# Designing a minibinder for an AraC family regulator

The target is an AraC family transcriptional regulator from Enterobacteriaceae.

Target sequence: MLKEINDNKLTTNFIRIKRITLNAFTIMHTDNCFITLKNERDCITCTKDNFLFLEKNMTFSCEIVKVNEKLPPFSIVSFDRKSQILLKDILKEIYPLFMGGCDIQREKIITENSIAPQYQLFELITRTNDLKLKVIKSAYLIATMKNHAKIISSLYASCGITFTDKVKNELRKDLSKNWKISMIADKFNISEVSVRKRLSSEKTSFSQLLLQARMDRALQLILDNELPLSSVSESIGISSMPYFIRVFKYFFGITPKQFSIYFRE

Starting binder sequence: DEEEWRIFERGLRRFIRFVRRLRRRFRRSDISKKEKEEAFNKAFRESALLHARELLEYGKNGDFRFDFDDDDDRRRRRRR

Folding the sequences together gives this model.
């Protein structure tokens, strides 16, 4: 439960955020928190000192309780598209799908307790700037996991490119633009009806994707903490600051300020 | 930085060779398909942990000093 901030020194240890969608396969470690993730099918709670492996394009809500209110709740590692594919290719060499009998069921949220060598390797990965080296270290980390087969299956799925991904990539080129579905239809040389049908089969819509892409960009810019909120708002096509705050709160369930304070280093 | 690359890449090559040898051994065994999967996954994970510890010894000390030679006794015959 969020506590009201008093005298500028108090921060809450609890936050609830809706509609988080990951744009890349993501590794999280619960350094300083308890976290509950909920999507349409699953509700998973992790205590402190656990790894979570999160599939690309999964949308979830989360509730986070900090152990130490003054420290960030968790650490993450994610991969750009090239690095994600390289990671998959290395893991294919290491773990060749064990064709003789591995029937991997695909879970989108995979958790397990961390042990000292795994956490130490994860820390090394977070400090690695060279992308190829980061990938090799991450391949080792995944290989050490009890659930390595499930994690690899989720990574393979994360390497796929859906029509939704293609539309999001176009929108991200300029999120401040007054996008119309006809612009997407023209880009892909198909009808508006076909755009709606393809997005619907992937359980989304053009208006939902545009809002999601804009809100995700706003969230990232707030975490970067380099722009005033008015600049963040303009970058995503919202000229009214009060309107931006209302839309952000509607979408995520918290205000931009609440989000910034909770995740502030 | 380039030396860190070389050591991690060498370590990865050794690990891949070990896993290929392990896979061949379990393919030839006379146990059930399910038992083969379980045994392979256990050995794979244990080997990955061993190699991860070796990599961490290097990173923790601030230079790359892997002692792959101690791990080579049973693998000497795998040389090309």

All structures and binding effects described here are computed, and would need experiments to confirm them.

## I16W, R20M and E37I

Problem: With the starting binder as the template, what do I16W, R20M and E37I do?

Solution: Predicted affinity falls sharply, so the template stays. Binder Ile16 originally rests against target Glu93, with which Arg20 forms a salt bridge, while binder Glu37 has no stable partner. The mutant cannot be placed reliably. Losing the charge pair may contribute, but no replacement is tested alone.

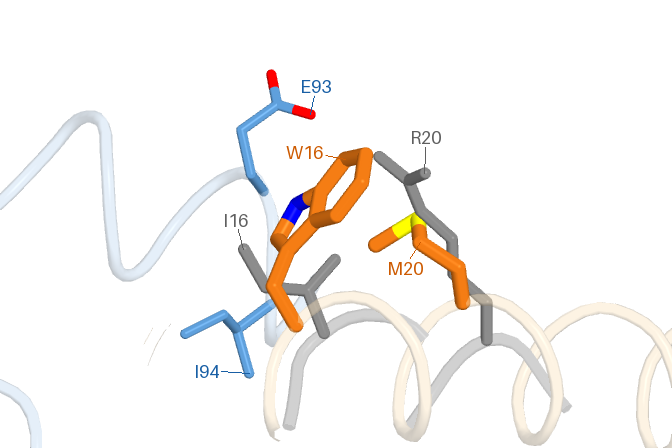
I16W and R20M near target Glu93 and Ile94, with old side chains gray, new ones orange and target residues blue. Here and below, any dashes link polar atoms that lie close in one sampled model; some don't hold up in repeat predictions, and the text doesn't count them.

## F40Y

Problem: Does adding a hydroxyl through F40Y matter?

Solution: The mutant performs about the same in silico and is not kept. Like the phenylalanine, binder Tyr40 lies against target Tyr95. Its added hydrogen bond to the target's Ile94 backbone brings no evident benefit.

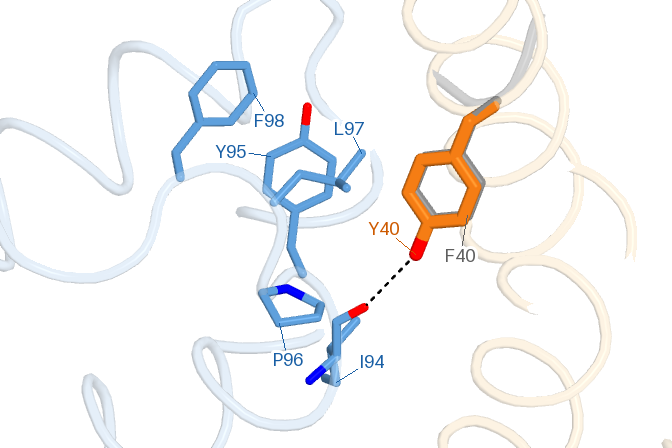
F40Y beside target Ile94, Tyr95, Pro96, Leu97 and Phe98.

## W5K

Problem: What follows when W5K puts a charge in place of a ring on the binder's first helix?

Solution: Predicted affinity rises, and this mutant becomes the template. Binder Trp5 leans on target Lys132 and Ile136, whereas Lys5 keeps the Lys132 contact and forms a salt bridge with target Asp130. Binder Glu9 also pairs with target Lys132, suggesting that complementary charges suit this patch.

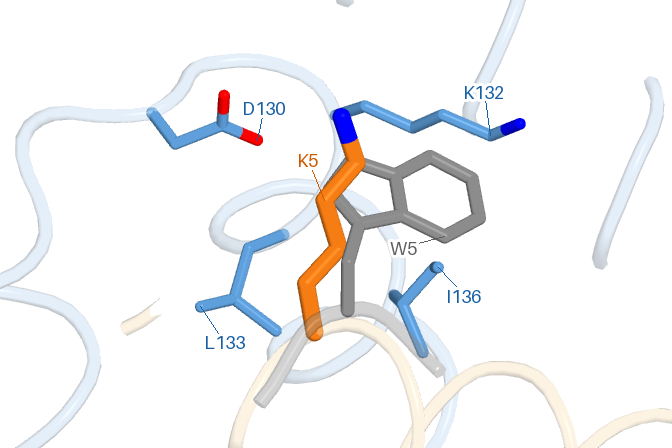
W5K with target Asp130, Lys132, Leu133 and Ile136.

## R53Y

Problem: How does R53Y, on the binder's second helix, fare?

Solution: Predicted affinity holds roughly steady, and the template keeps Arg53. The arginine touches target Pro117 while tyrosine finds no lasting partner, so that contact seems to matter little.

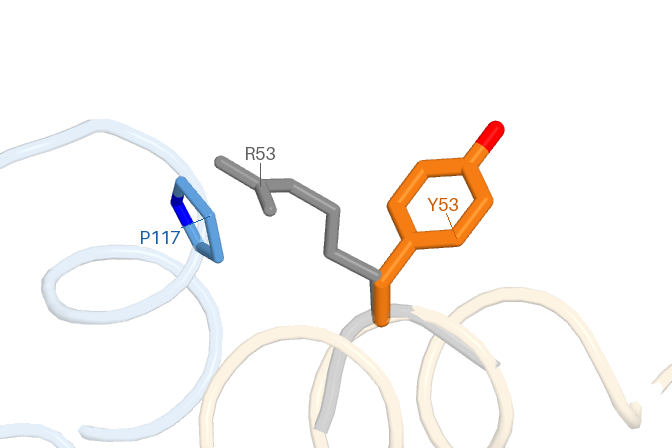
R53Y near target Pro117.

## F44M

Problem: What happens when F44M swaps a ring for a flexible hydrophobic chain?

Solution: The mutant is less likely to bind, by the model, and is dropped. Binder Phe44 nestles among target Ile94, Tyr95, Ala143 and His148; methionine reaches only Tyr95. Binder Phe40 and Asn41 also lose hold of that tyrosine, so the ring probably both fills the site and steadies its neighbors.

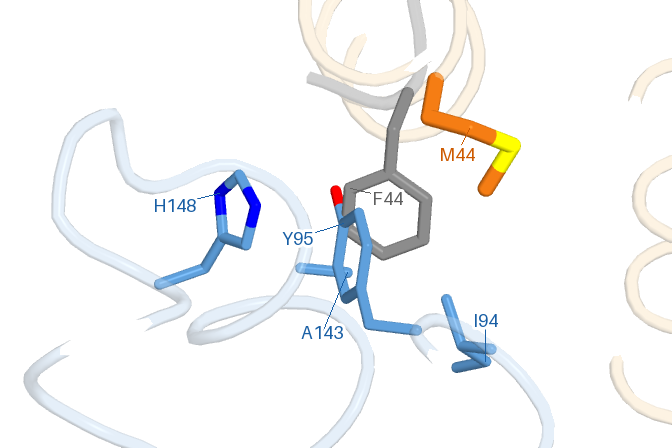
F44M among target Ile94, Tyr95, Ala143 and His148.

## V19T, R23K and L49M

Problem: What is the combined effect of V19T, R23K and L49M?

Solution: This mutant outperforms the template in silico and takes its place. Where binder Val19 only grazes the target, Thr19 meets Ile94 and hydrogen-bonds to its backbone. Binder Lys23 keeps arginine's contact with target Pro96, bonds to its backbone and reaches Leu97. Binder Met49 extends beyond target Thr144 to Ile115, Pro117 and Gln118. Together these gains apparently outweigh losses elsewhere, including binder Arg45's hydrogen bond to the target's Thr144 backbone.

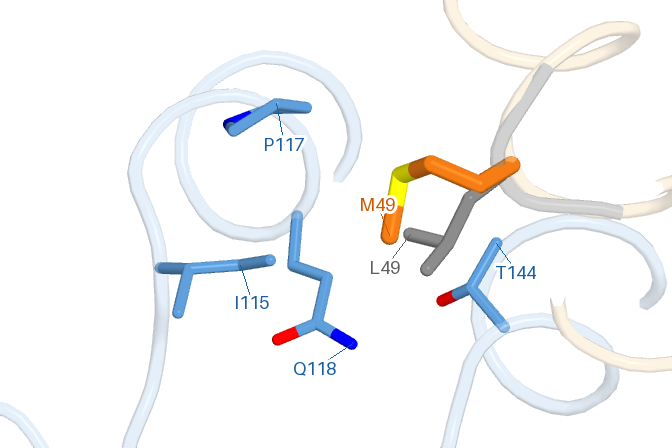
L49M with target Ile115, Pro117, Gln118 and Thr144.

## E37K

Problem: Does reversing a charge with E37K make a difference?

Solution: By the model, binding is about as likely as before, and the template is unchanged. Either side chain merely brushes target Leu97, which offers no charge to pair with.

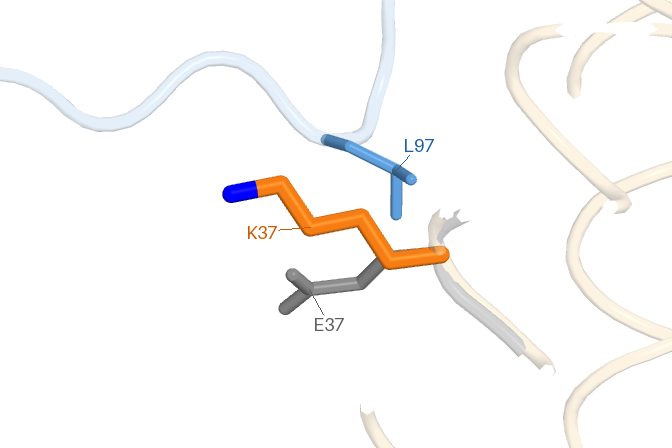
E37K near target Leu97.

## E4K, L12N and F44V

Problem: How does the binder respond to E4K, L12N and F44V?

Solution: It underperforms badly in silico, and the replacements are discarded. In the template, Glu4 pairs with target Lys137, Leu12 sits against target Ile90, Ile94 and Ile136, and Phe44 fills the site by target Tyr95. No dependable arrangement emerges for the mutant, so charge repulsion and lost hydrophobic packing are only plausible causes.

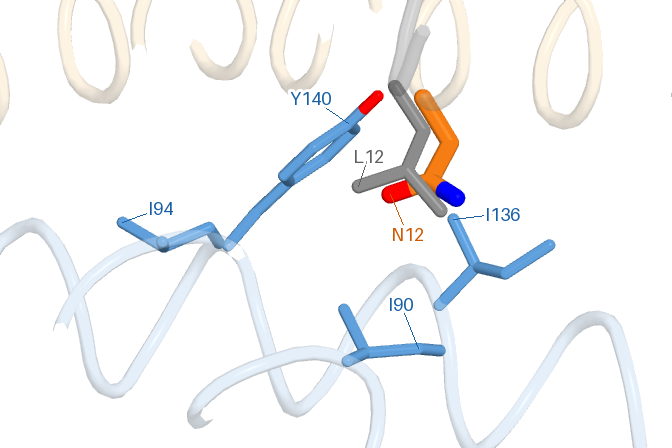
L12N with target Ile90, Ile94, Ile136 and Tyr140.

## E37K, M49I and A52V

Problem: What if E37K comes together with M49I and A52V?

Solution: The mutant is more likely to bind, by the model, and becomes the template. Binder Val52 settles against target Leu121, Tyr140 and Thr144, which alanine scarcely reaches. Binder Ile49 retains only target Thr144, and Lys37 stays peripheral. Binder Arg45 regains its hydrogen bond, though Leu12 and Leu56 lose some packing. Better filling at position 52 is a reasonable explanation, but it is not isolated.

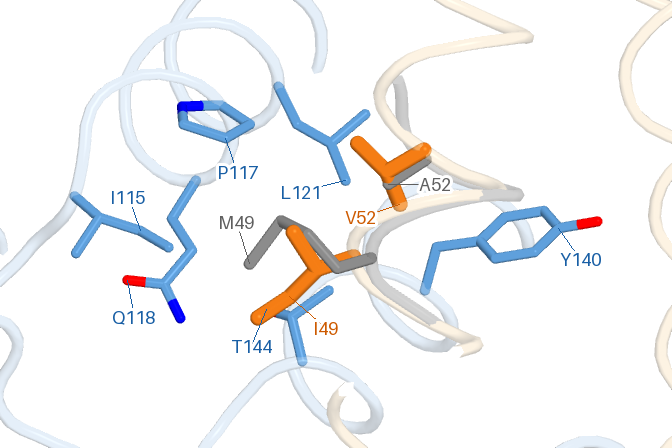
M49I and A52V with target Ile115, Pro117, Gln118, Leu121, Tyr140 and Thr144.

## T19A, K23R and F64Y

Problem: Where do T19A, K23R and F64Y take the design?

Solution: Predicted affinity falls, so none is kept. Binder Ala19 touches target Pro96 but gives up threonine's packing and hydrogen bond with target Ile94. Binder Arg23 preserves lysine's contacts, and loop position 64 has no steady contact either way. Losing threonine is therefore the likeliest cause.

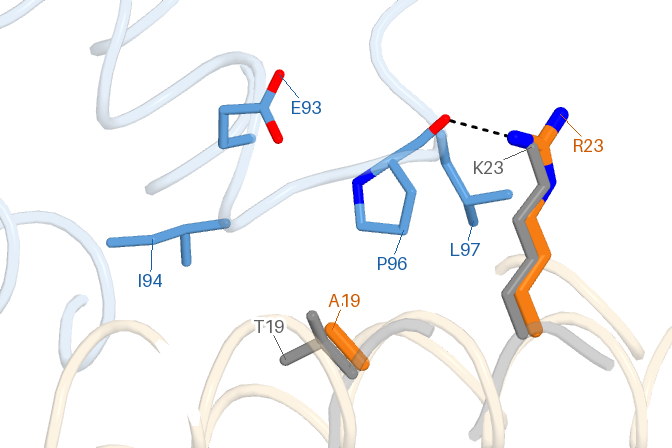
K23R and T19A beside target Glu93, Ile94, Pro96 and Leu97.

## F8P, R53K and L55Y

Problem: What comes of combining F8P, R53K and L55Y?

Solution: The mutant underperforms in silico and is set aside. Binder Phe8 contacts target Leu121, Leu133, Ile136 and Lys137; of these, proline keeps only Leu133, and it may also strain the helix. Binder Glu4 loses its salt bridge. Binder Tyr55 shifts from target Tyr140 to Leu121 and Lys137, apparently without compensating, while Lys53 still meets target Pro117.

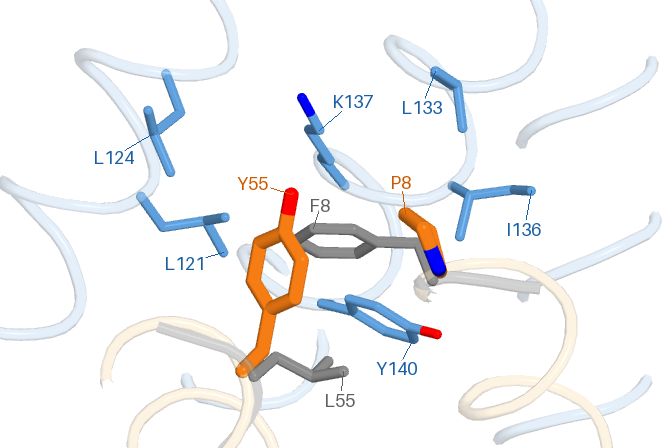
F8P and L55Y with target Leu121, Leu124, Leu133, Ile136, Lys137 and Tyr140.

## F44L, I49V and L56M

Problem: F44L, I49V and L56M all preserve hydrophobic character. How do they fare?

Solution: Predicted affinity drops steeply, and the template stands. Binder Leu44 misses target Ala143 and His148, Val49 adds target Pro117, and Met56 moves from target Pro117 and Gln120 to Leu121 and Leu124. Binder Thr19 and Lys23 lose their hydrogen bonds to the target backbone. Shape seems to matter here beyond hydrophobicity alone.

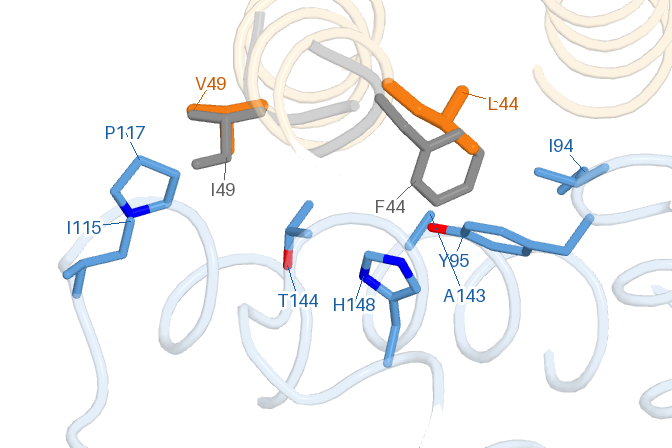
F44L and I49V with target Ile94, Tyr95, Ile115, Pro117, Ala143, Thr144 and His148.

## F8K

Problem: What does F8K do on its own?

Solution: By the model, binding becomes far less likely, so the template keeps Phe8. Lysine abandons the ring's site around target Leu121, Leu133 and Ile136 and only skims Thr144. Binder Leu12 also trades target Ile136 for Tyr140. A positive charge probably fits poorly in a hydrophobic patch bordered by target Lys137.

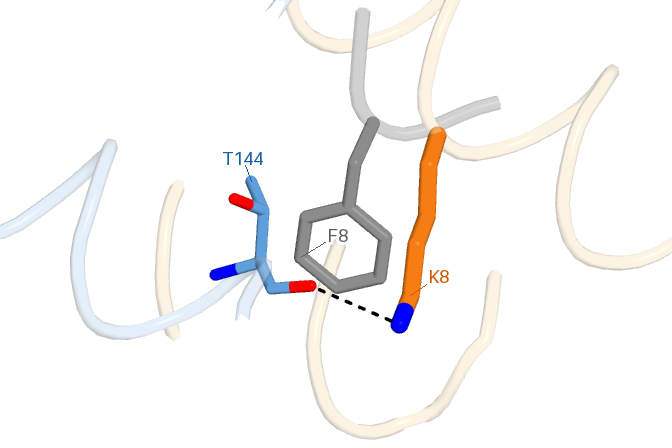
F8K near target Thr144, with the old binder superimposed on the new pose.

## F8M, L55R and L56E

Problem: How do F8M, L55R and L56E compare with the template?

Solution: They underperform by a wide margin in silico and are not adopted. Binder Met8 keeps much of the ring's site, exchanging target Leu121 for Tyr140. Binder Arg55 loses leucine's contact with target Tyr140, and Glu56 keeps target Gln120 but loses Pro117. Charging these hydrophobic positions may be costly, as may removing the ring.

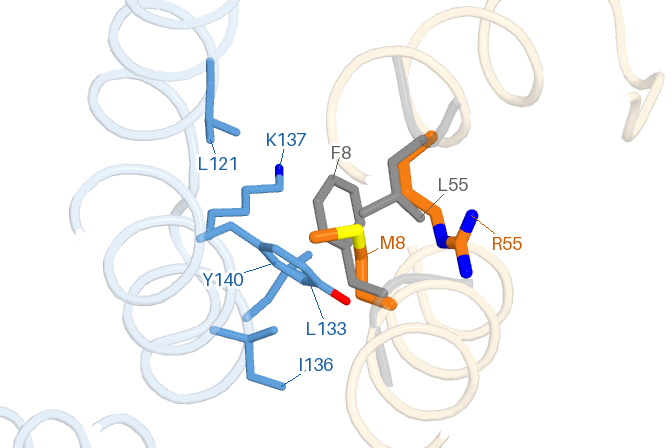
F8M and L55R with target Leu121, Leu133, Ile136, Lys137 and Tyr140.

## F40Y, F44M and R74K

Problem: What results when F40Y and F44M are joined by R74K?

Solution: Predicted affinity declines, leaving the template in place. Binder Met44 again reaches only target Tyr95. Binder Tyr40 bonds to the target's Ile94 backbone, but Thr19 and Lys23 on the binder lose their hydrogen bonds, and position 74 remains unengaged. The result echoes F44M alone, pointing to the missing ring.

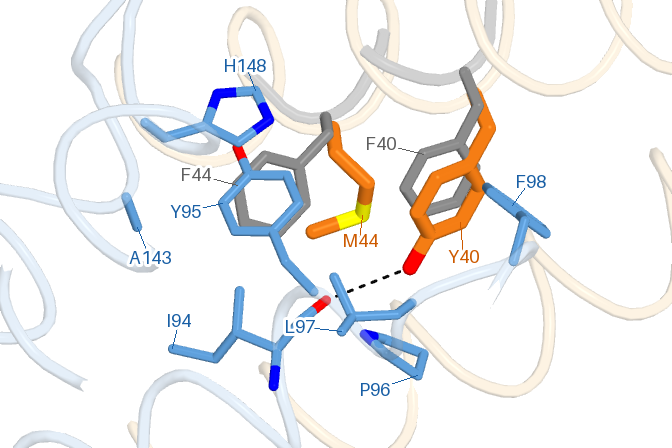
F40Y and F44M with target Ile94 through Phe98, Ala143 and His148.

## F8L, F44L and A48G

Problem: What is the effect of F8L, F44L and A48G?

Solution: The mutant is much less likely to bind, by the model, and is not retained. Both replaced rings have broad contacts in the template, and binder Ala48 fits against target Ala143 and Thr144. The mutant's placement is too uncertain to read contacts from, but smaller side chains may leave gaps, and glycine may loosen the helix.

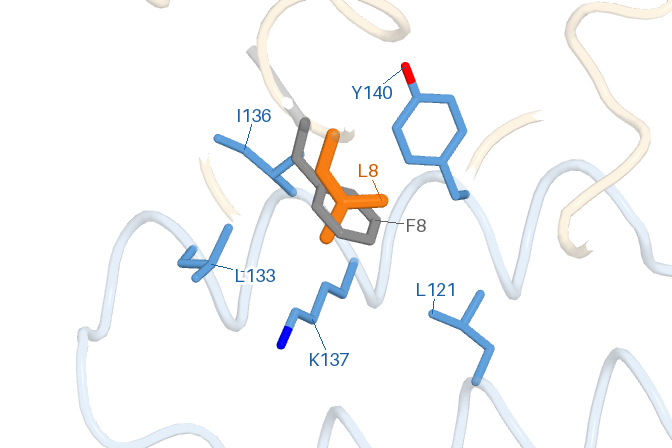
F8L with target Leu121, Leu133, Ile136, Lys137 and Tyr140.

## What this target wants from a binder

The best design carries W5K, V19T, R23K, E37K, L49I and A52V. It far outperforms the start in silico, with a confidently predicted interface.

Final sequence: DEEEKRIFERGLRRFIRFTRRLKRRFRRSDISKKEKKEAFNKAFRESAILHVRELLEYGKNGDFRFDFDDDDDRRRRRRR

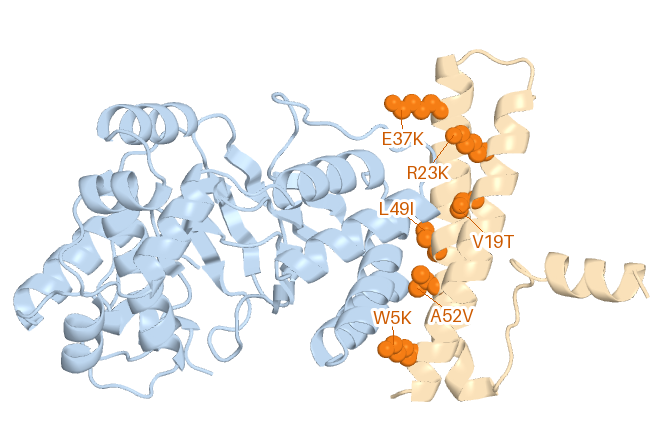
The final complex, with the target pale blue, the binder pale orange and side chains that differ from the start as orange spheres.

The predictions favor phenylalanine anchors on both contacting helices: binder Phe8 against target Leu121, Leu133, Ile136 and Lys137, and binder Phe44 among target Ile94, Tyr95, Ala143 and His148. They also favor binder Lys5 beside target Asp130. Single replacements support each choice.

Combined replacements suggest, less directly, a small hydrogen-bond donor at binder position 19, valine at 52, and hydrophobic side chains at 12, 48, 55 and 56. The salt bridges from binder Glu4 and Arg20 to target Lys137 and Glu93 also look worth keeping. Binder positions 37, 40 and 53 tolerate the single replacements tried.

The predictions disfavor replacing either anchor ring, putting charges on the hydrophobic face, and probably placing proline or glycine at the helical contact positions 8 and 48.